The surface covered by this nanobody lies on a probable nicotinate-nucleotide adenylyltransferase from Sellimonas. It combines a helix bearing both hydrophobic and polar side chains with neighbouring loops and parts of other helices. All structures and binding outcomes here are computed predictions, and none is a laboratory measurement.

Target sequence: MKTGIMGGTFNPIHNGHLILAEHVMEEFGLDEIWFMPNGNPPHKRPEQTGIRTGDRLAMVKLAIEGIPRFFLQTYEAEKRTVSYSYGTMEHLREACPERTFYYIIGADSLFQVETWKHPERFLRSCTMIAAKREHRETDDALESQIRHLKERYKTVILFSRAPVFEVSSSKIREMVKRGEDIHHLVPPSVASYIYNHHLYREDIEVEQRNS

Starting nanobody: AVQLQASGGGFVQPGGSLRLSCAASGFTFLLYLEGWFRQAPGKEREFVSAINRLWGYTYYADSVKGRFTISRDNSKNTVYLQMNSLRAEDTATYYCARFYPFYSSFNSVLDKITVWGQGTQVTVSS

Predicted complex (target, then binder):
Amino acid sequence: MKTGIMGGTFNPIHNGHLILAEHVMEEFGLDEIWFMPNGNPPHKRPEQTGIRTGDRLAMVKLAIEGIPRFFLQTYEAEKRTVSYSYGTMEHLREACPERTFYYIIGADSLFQVETWKHPERFLRSCTMIAAKREHRETDDALESQIRHLKERYKTVILFSRAPVFEVSSSKIREMVKRGEDIHHLVPPSVASYIYNHHLYREDIEVEQRNS
Amino acid sequence: AVQLQASGGGFVQPGGSLRLSCAASGFTFLLYLEGWFRQAPGKEREFVSAINRLWGYTYYADSVKGRFTISRDNSKNTVYLQMNSLRAEDTATYYCARFYPFYSSFNSVLDKITVWGQGTQVTVSS
């Protein structure tokens, strides 16, 4: 079974994440996509971040509801310790021996993966699928970086031709803070969740007394 | 491969109605919009209407709001455009398409559209 991993903070998840996942699944013949939110760093005051891990999980669950073969994976979000991608992928590979994992990585992260903890172990645990998320990288630069990583680590790296999306979680958070309409950028259920829970409207850490 | 089959065009008098259909086959991206563009002779192709198949959100060009209604039948993998109160300026070749949802301007996504149906002619004349 070919399983794609869409990792990220998802603060919030948006239509760009979902469309990329659908493209990658079709392009590479994947059987399923696991959306895997990272955990927040451990805090004494969870409200300092302005959003809880539970809110991010709820929004991902809502966003993928009704989409065939999209699943929520809570492993990193529910872990109390720091998660490193190599450790997560080794765990998943061991727990799910019937699956072959494909890690969907942003093209910008492809230039940073060698700085991750144990990049050789991460690359051995899964196949990477590199995807552009922004207009910053050229195809030539990406192909050169992929060639470098393949030679150094003897790994398989695939390059997705999914369209570049002009949406980001940070832009959405800014639009909400300004009272701008976001219904075209996120699933309807996610937009409702953001509104009903008053997310991103103000800097909660400023409003929370040193709590 | 994905194919879109447009049908339902024809000749109609001003004030009349037509219903266009766009049937999709092959792999269908649930999260893309499906809808209609039109091109009159000597003019550029322009946005008419779109619907999101999963959630049912609809979009209309200002020139057709209140007169045209887009809908879907997911069991038939088909999108419909009901065109009422037709006017001479609605005369065009109508193309169905599947495209990335870019909500600020649908005309700016024409070069990003990957799947087009064959055109169907709509002629509104007395």

Numbering is sequential along each chain and follows no antibody scheme. At the start, the binder's CDR1 loop lies along the target helix from L18 to E26, CDR2 meets target I67, P187 and P188, and CDR3 touches target I19 and F165. Each variant is made from, and compared with, the best design so far, called the reference.

Our model suggests that F102->A with I113->D enhances recognition of the target. Neither original CDR3 residue has a steady contact. Afterwards, the backbone of A102 hydrogen-bonds to target H184, and D113 rests against target P163. Binder Y59 and Y103 also gain hydrogen bonds to the target backbone, at H183 and E166 respectively. Shedding unused hydrophobic bulk may let CDR3 settle closer, although neither mutation can be credited alone. Both enter the reference.

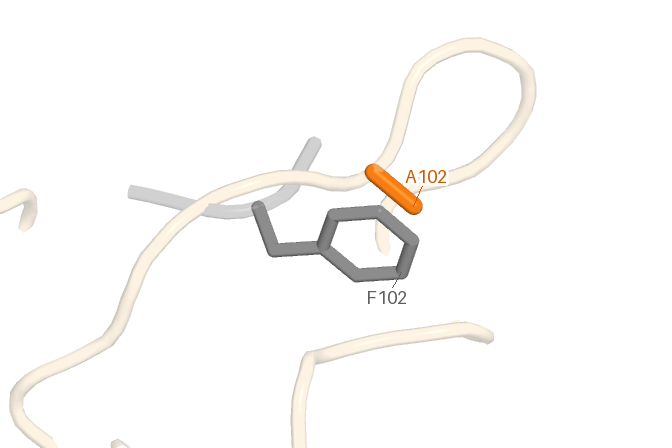
F102->A is shown with the old side chain gray and the new one orange; target residues, blue in close-ups, are too distant to be drawn here. In every panel, a dashed line is a polar contact in that particular model; a bond that most other predictions lack is treated as absent in the text.

For L31->V, the model expects binding to hold about level. Leucine at this CDR1 position touches target L18, I19 and E22, while the shorter valine touches N15, L18 and I19. Binder A102 also loses its hydrogen bond to target H184. Either aliphatic side chain seems to suit the helix in this setting, and the reference is unchanged.

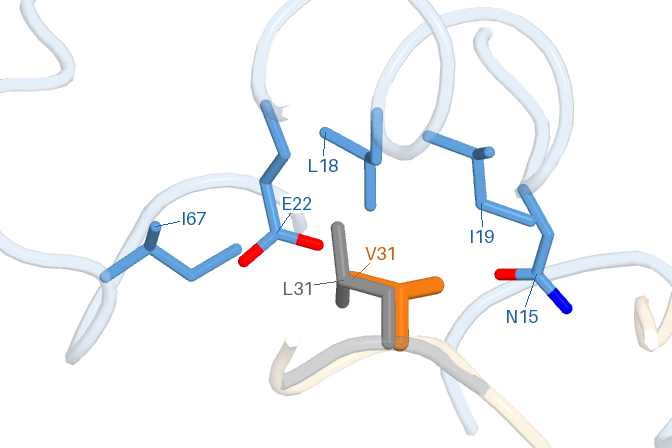
L31->V is shown with target N15, L18, I19, E22 and I67.

The Y103->D variant is predicted to bind the target worse. This CDR3 tyrosine hydrogen-bonds to the backbone of target E166 and S168, lies against V167, K171 and L185, and bonds to H184 through its own backbone. Aspartate only grazes target H184. It is probably too short to reach the same partners, and it has no ring to bury. Y103 stays.

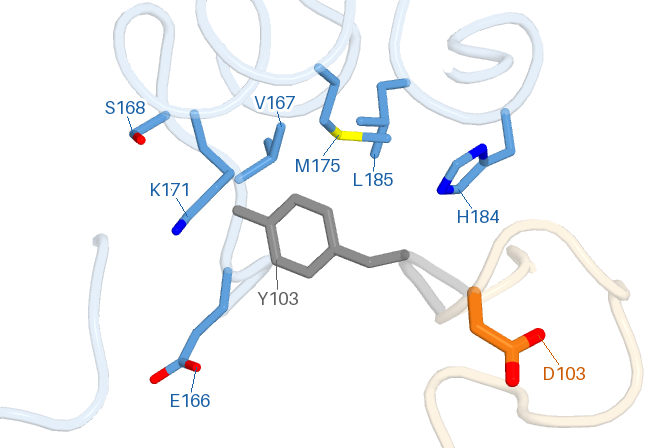
Y103->D is shown with target residues including E166, S168, K171 and H184.

The predicted binding outcome for L31->W, with the reference as the point of comparison, is a large loss. Leucine fits against target L18, I19 and E22, but with tryptophan the binder cannot be placed reliably, so there are no new contacts to interpret. The indole may simply be too large for the space beside the helix. The mutation is dropped.

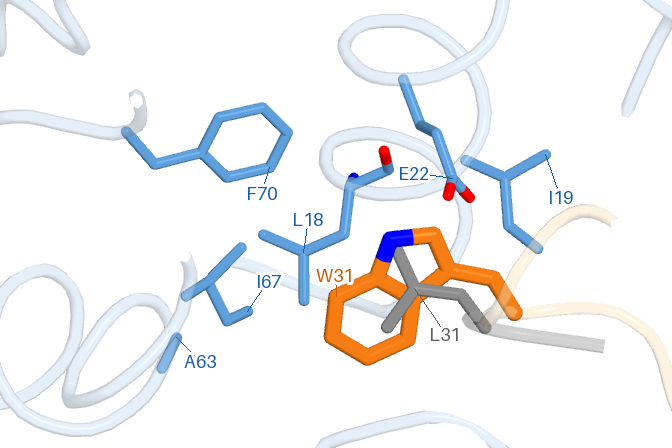
L31->W is shown with target L18, I19, E22, A63, I67 and F70.

Our model suggests that Y100->V with A102->G improves target recognition. Tyrosine at CDR3 position 100 touches target I19, P163 and F165, whereas valine only brushes I19 and V167. Binder G102 keeps the backbone hydrogen bond to target H184. The contacts, which become sparser, do not explain the gain, though smaller residues might ease the fit of the loop. Both mutations are carried forward.

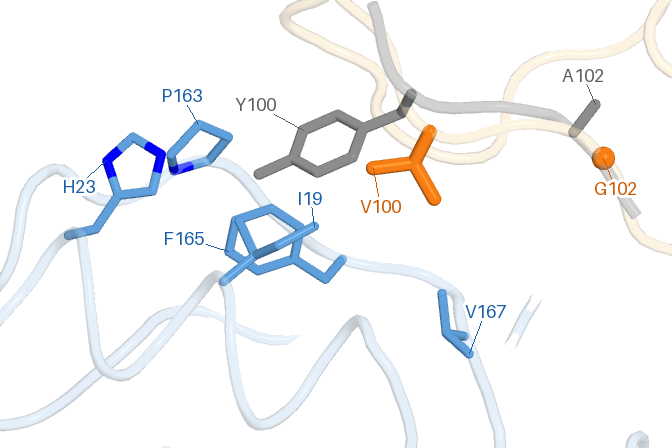
Y100->V and A102->G are shown with target I19, H23, P163, F165 and V167.

For W55->I, the model expects binding to stay about the same. The CDR2 tryptophan lies on target P187 and P188, while isoleucine meets target G66 instead. Other contacts shift too: binder L31 trades target I19 for F70, and binder L54 gains target P68. An adjusted pose may compensate for the missing ring. The reference keeps W55.

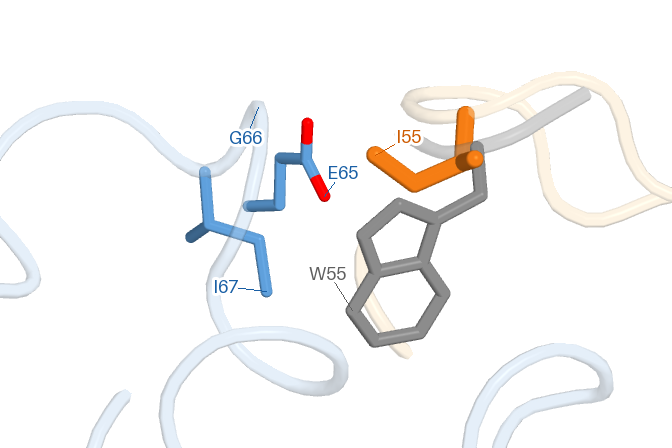
W55->I is shown with target E65, G66 and I67, with the old binder laid onto the new pose.

The L31->V variant, made this time from the current reference, is predicted to bind the target far better. Leucine touches target L18, I19, E22 and I67. Valine sits against N15, L18 and I19 and adds a hydrogen bond from its backbone to E22, while binder W55 gains contact with target N15 and L18. The same mutation was neutral before positions 100 and 102 changed, so the smaller CDR3 residues plausibly allow a closer fit that valine can exploit. V31 joins the reference.

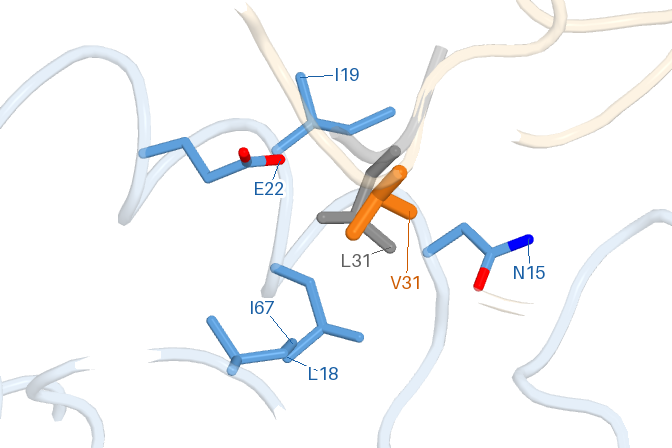
L31->V is shown beside target N15, L18, I19, E22 and I67.

Against that reference, the computed binding outcome for Y57->R is a gain. Tyrosine at this CDR2 position touches target P188, and arginine lies against target H183. In CDR3, binder L110 and K112 gain backbone-to-backbone hydrogen bonds with target E166 and V164 respectively. This strand-like pairing may account for the gain, although its link to the arginine is unclear. R57 is carried forward.

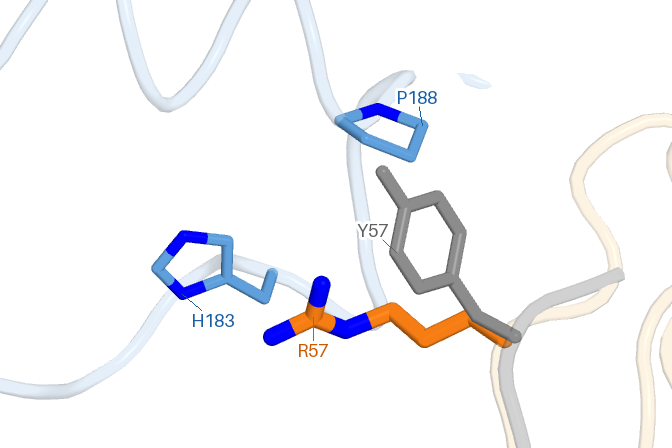
Y57->R is shown with target H183 and P188.

Our model suggests that W55->D severely hinders recognition of the target. Tryptophan now spans target N15, L18, P187 and P188, but aspartate retains only P188, and the CDR3 backbone pairing disappears. Because isoleucine was tolerated in an earlier reference, the cost may come from placing a charge on a largely nonpolar patch as well as from losing the ring. W55 stays.

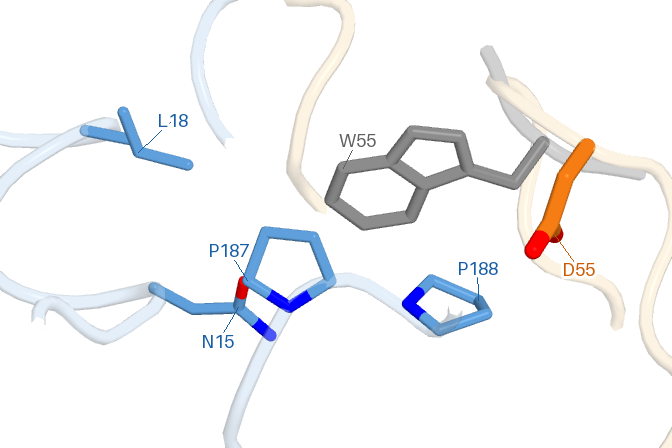
W55->D is shown with target N15, L18, P187 and P188.

For Y32->M with L110->I, the model expects binding to fall sharply. In CDR1, methionine still touches target I19 and H23, but trades F165 for P163 and lacks tyrosine's hydrogen bond to H23. In CDR3, leucine lies along target E166 and V167, whereas isoleucine meets H135, and the backbone pairing is lost. The missing hydroxyl or the branching near the backbone could each contribute, and this variant cannot separate them. Neither mutation is kept.

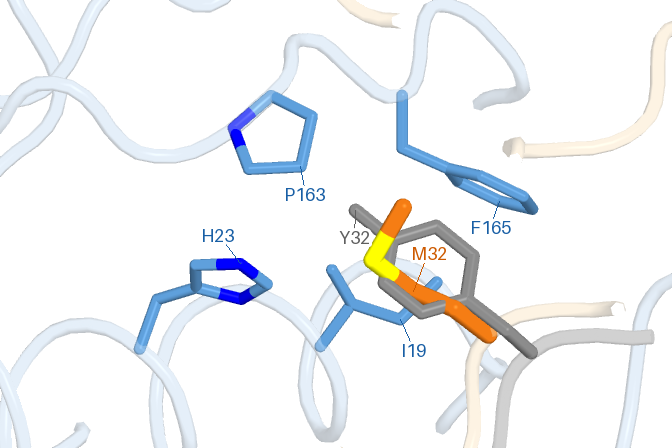
Y32->M is shown with target I19, H23, P163 and F165.

The F29->H variant is predicted to bind the target less well. Histidine preserves this CDR1 position's contacts with target E22 and H23 and adds a hydrogen bond to E26. However, binder Y32 loses its packing against target H23, and the CDR3 pairing breaks. A new hydrogen bond apparently need not repay losses elsewhere. F29 remains.

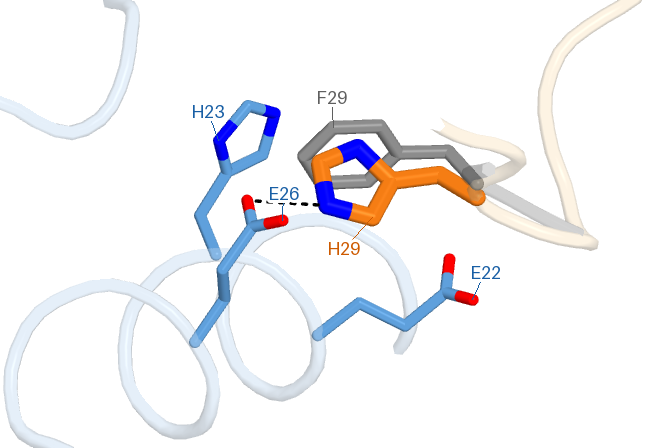
F29->H is shown with target E22, H23 and E26.

The modelled binding outcome for G102->L with L110->R, compared with the reference, is a large loss. Position 102 gives up its backbone hydrogen bond to target H184, and its new side chain reaches target N15, G16, I19 and F165. Binder R110 hydrogen-bonds to the backbone of target V164, but the pairing made by binder L110 and K112 is gone. Together the larger residues appear to displace CDR3, and both are discarded.

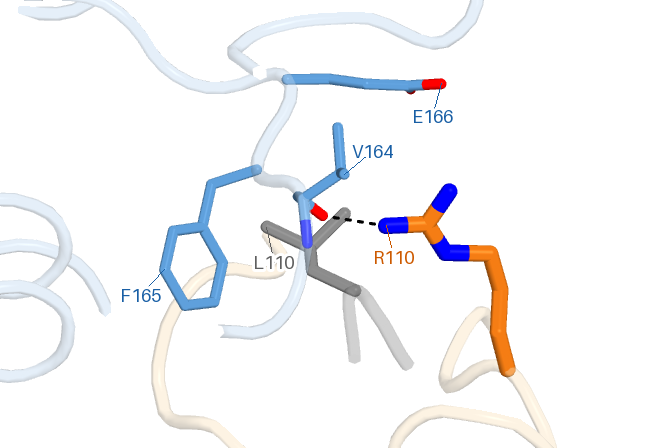
L110->R is shown with target V164, F165 and E166, with the old binder laid onto the new pose.

Our model suggests that L30->F hinders target recognition. This CDR1 position keeps its backbone hydrogen bond to target E22, but its side chain moves from target I67 to P68, and the CDR3 pairing is again lost. The bulkier ring may nudge the binder enough to affect the other loop. The reference retains L30.

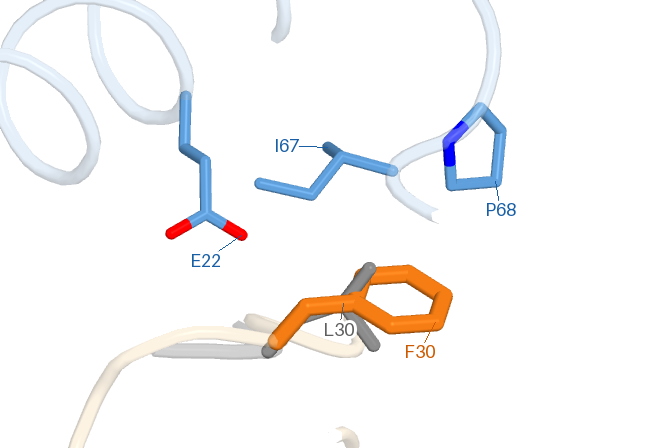
L30->F is shown with target E22, I67 and P68.

For L30->K with D111->L, the model expects binding to fall. Lysine likewise keeps the bond to target E22 and exchanges I67 for P68. In CDR3, L111 adds target P163 to the F165 contact that aspartate makes, yet binder L110 loses its hydrogen bond to target E166, and binder Y32 loses target F165. The resemblance to L30->F is suggestive, but neither mutation is isolated here. Both are dropped.

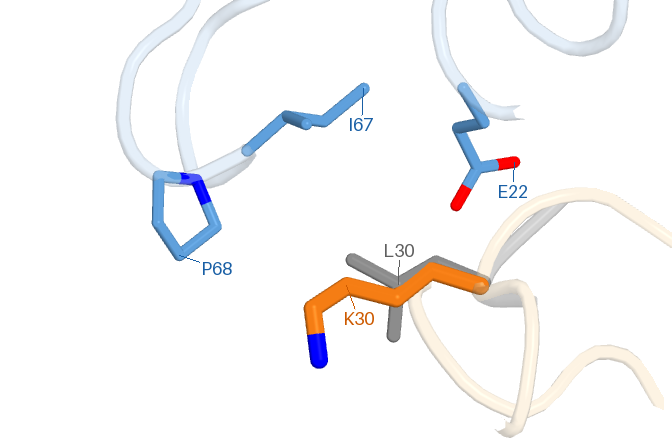
L30->K is shown with target E22, I67 and P68.

The Y32->N variant is predicted to bind the target far worse. Tyrosine bridges target I19, H23 and F165 and hydrogen-bonds to H23, while asparagine scarcely reaches I19. Binder L110 also loses its bond to target E166. Taken with the variant containing methionine, this suggests a need for both aromatic bulk and a polar tip. Y32 stays.

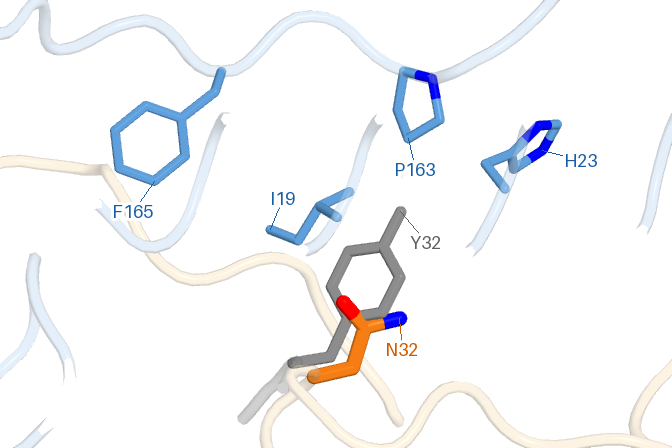
Y32->N is shown with target I19, H23, P163 and F165.

The best design overall is the reference established by Y57->R. It carries L31->V, Y57->R, Y100->V, F102->G and I113->D, and is predicted to bind far better than the start, with a confidently modelled interface.

Final nanobody: AVQLQASGGGFVQPGGSLRLSCAASGFTFLVYLEGWFRQAPGKEREFVSAINRLWGRTYYADSVKGRFTISRDNSKNTVYLQMNSLRAEDTATYYCARFVPGYSSFNSVLDKDTVWGQGTQVTVSS

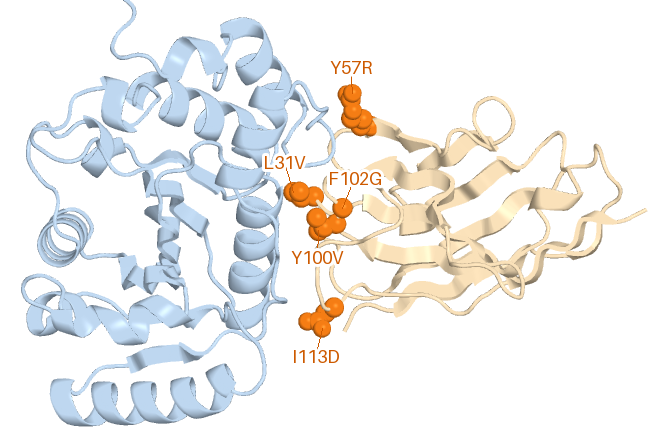
The final complex is shown with the target pale blue, the binder pale orange and the side chains that differ from the start as orange spheres.

Along the target helix, the predictions favor a closely fitted CDR1: phenylalanine at binder position 29, leucine at 30, a compact valine at 31, and tyrosine at 32 to hydrogen-bond with target H23. Valine's advantage appears only once binder V100 and G102 are present. In CDR2, they favor a hydrophobic residue at 55, where tryptophan spans target L18, P187 and P188, and arginine at 57 beside target H183.

In CDR3, the predictions favor small residues at 100 and 102, tyrosine at 103 to reach the target backbone, and a loop that pairs binder L110 and K112 with target E166 and V164. They argue against a bulky ring at binder position 30 or 31, aspartate at 55 or 103, a short polar residue at 32, and mutations that add a local contact at the expense of that backbone pairing.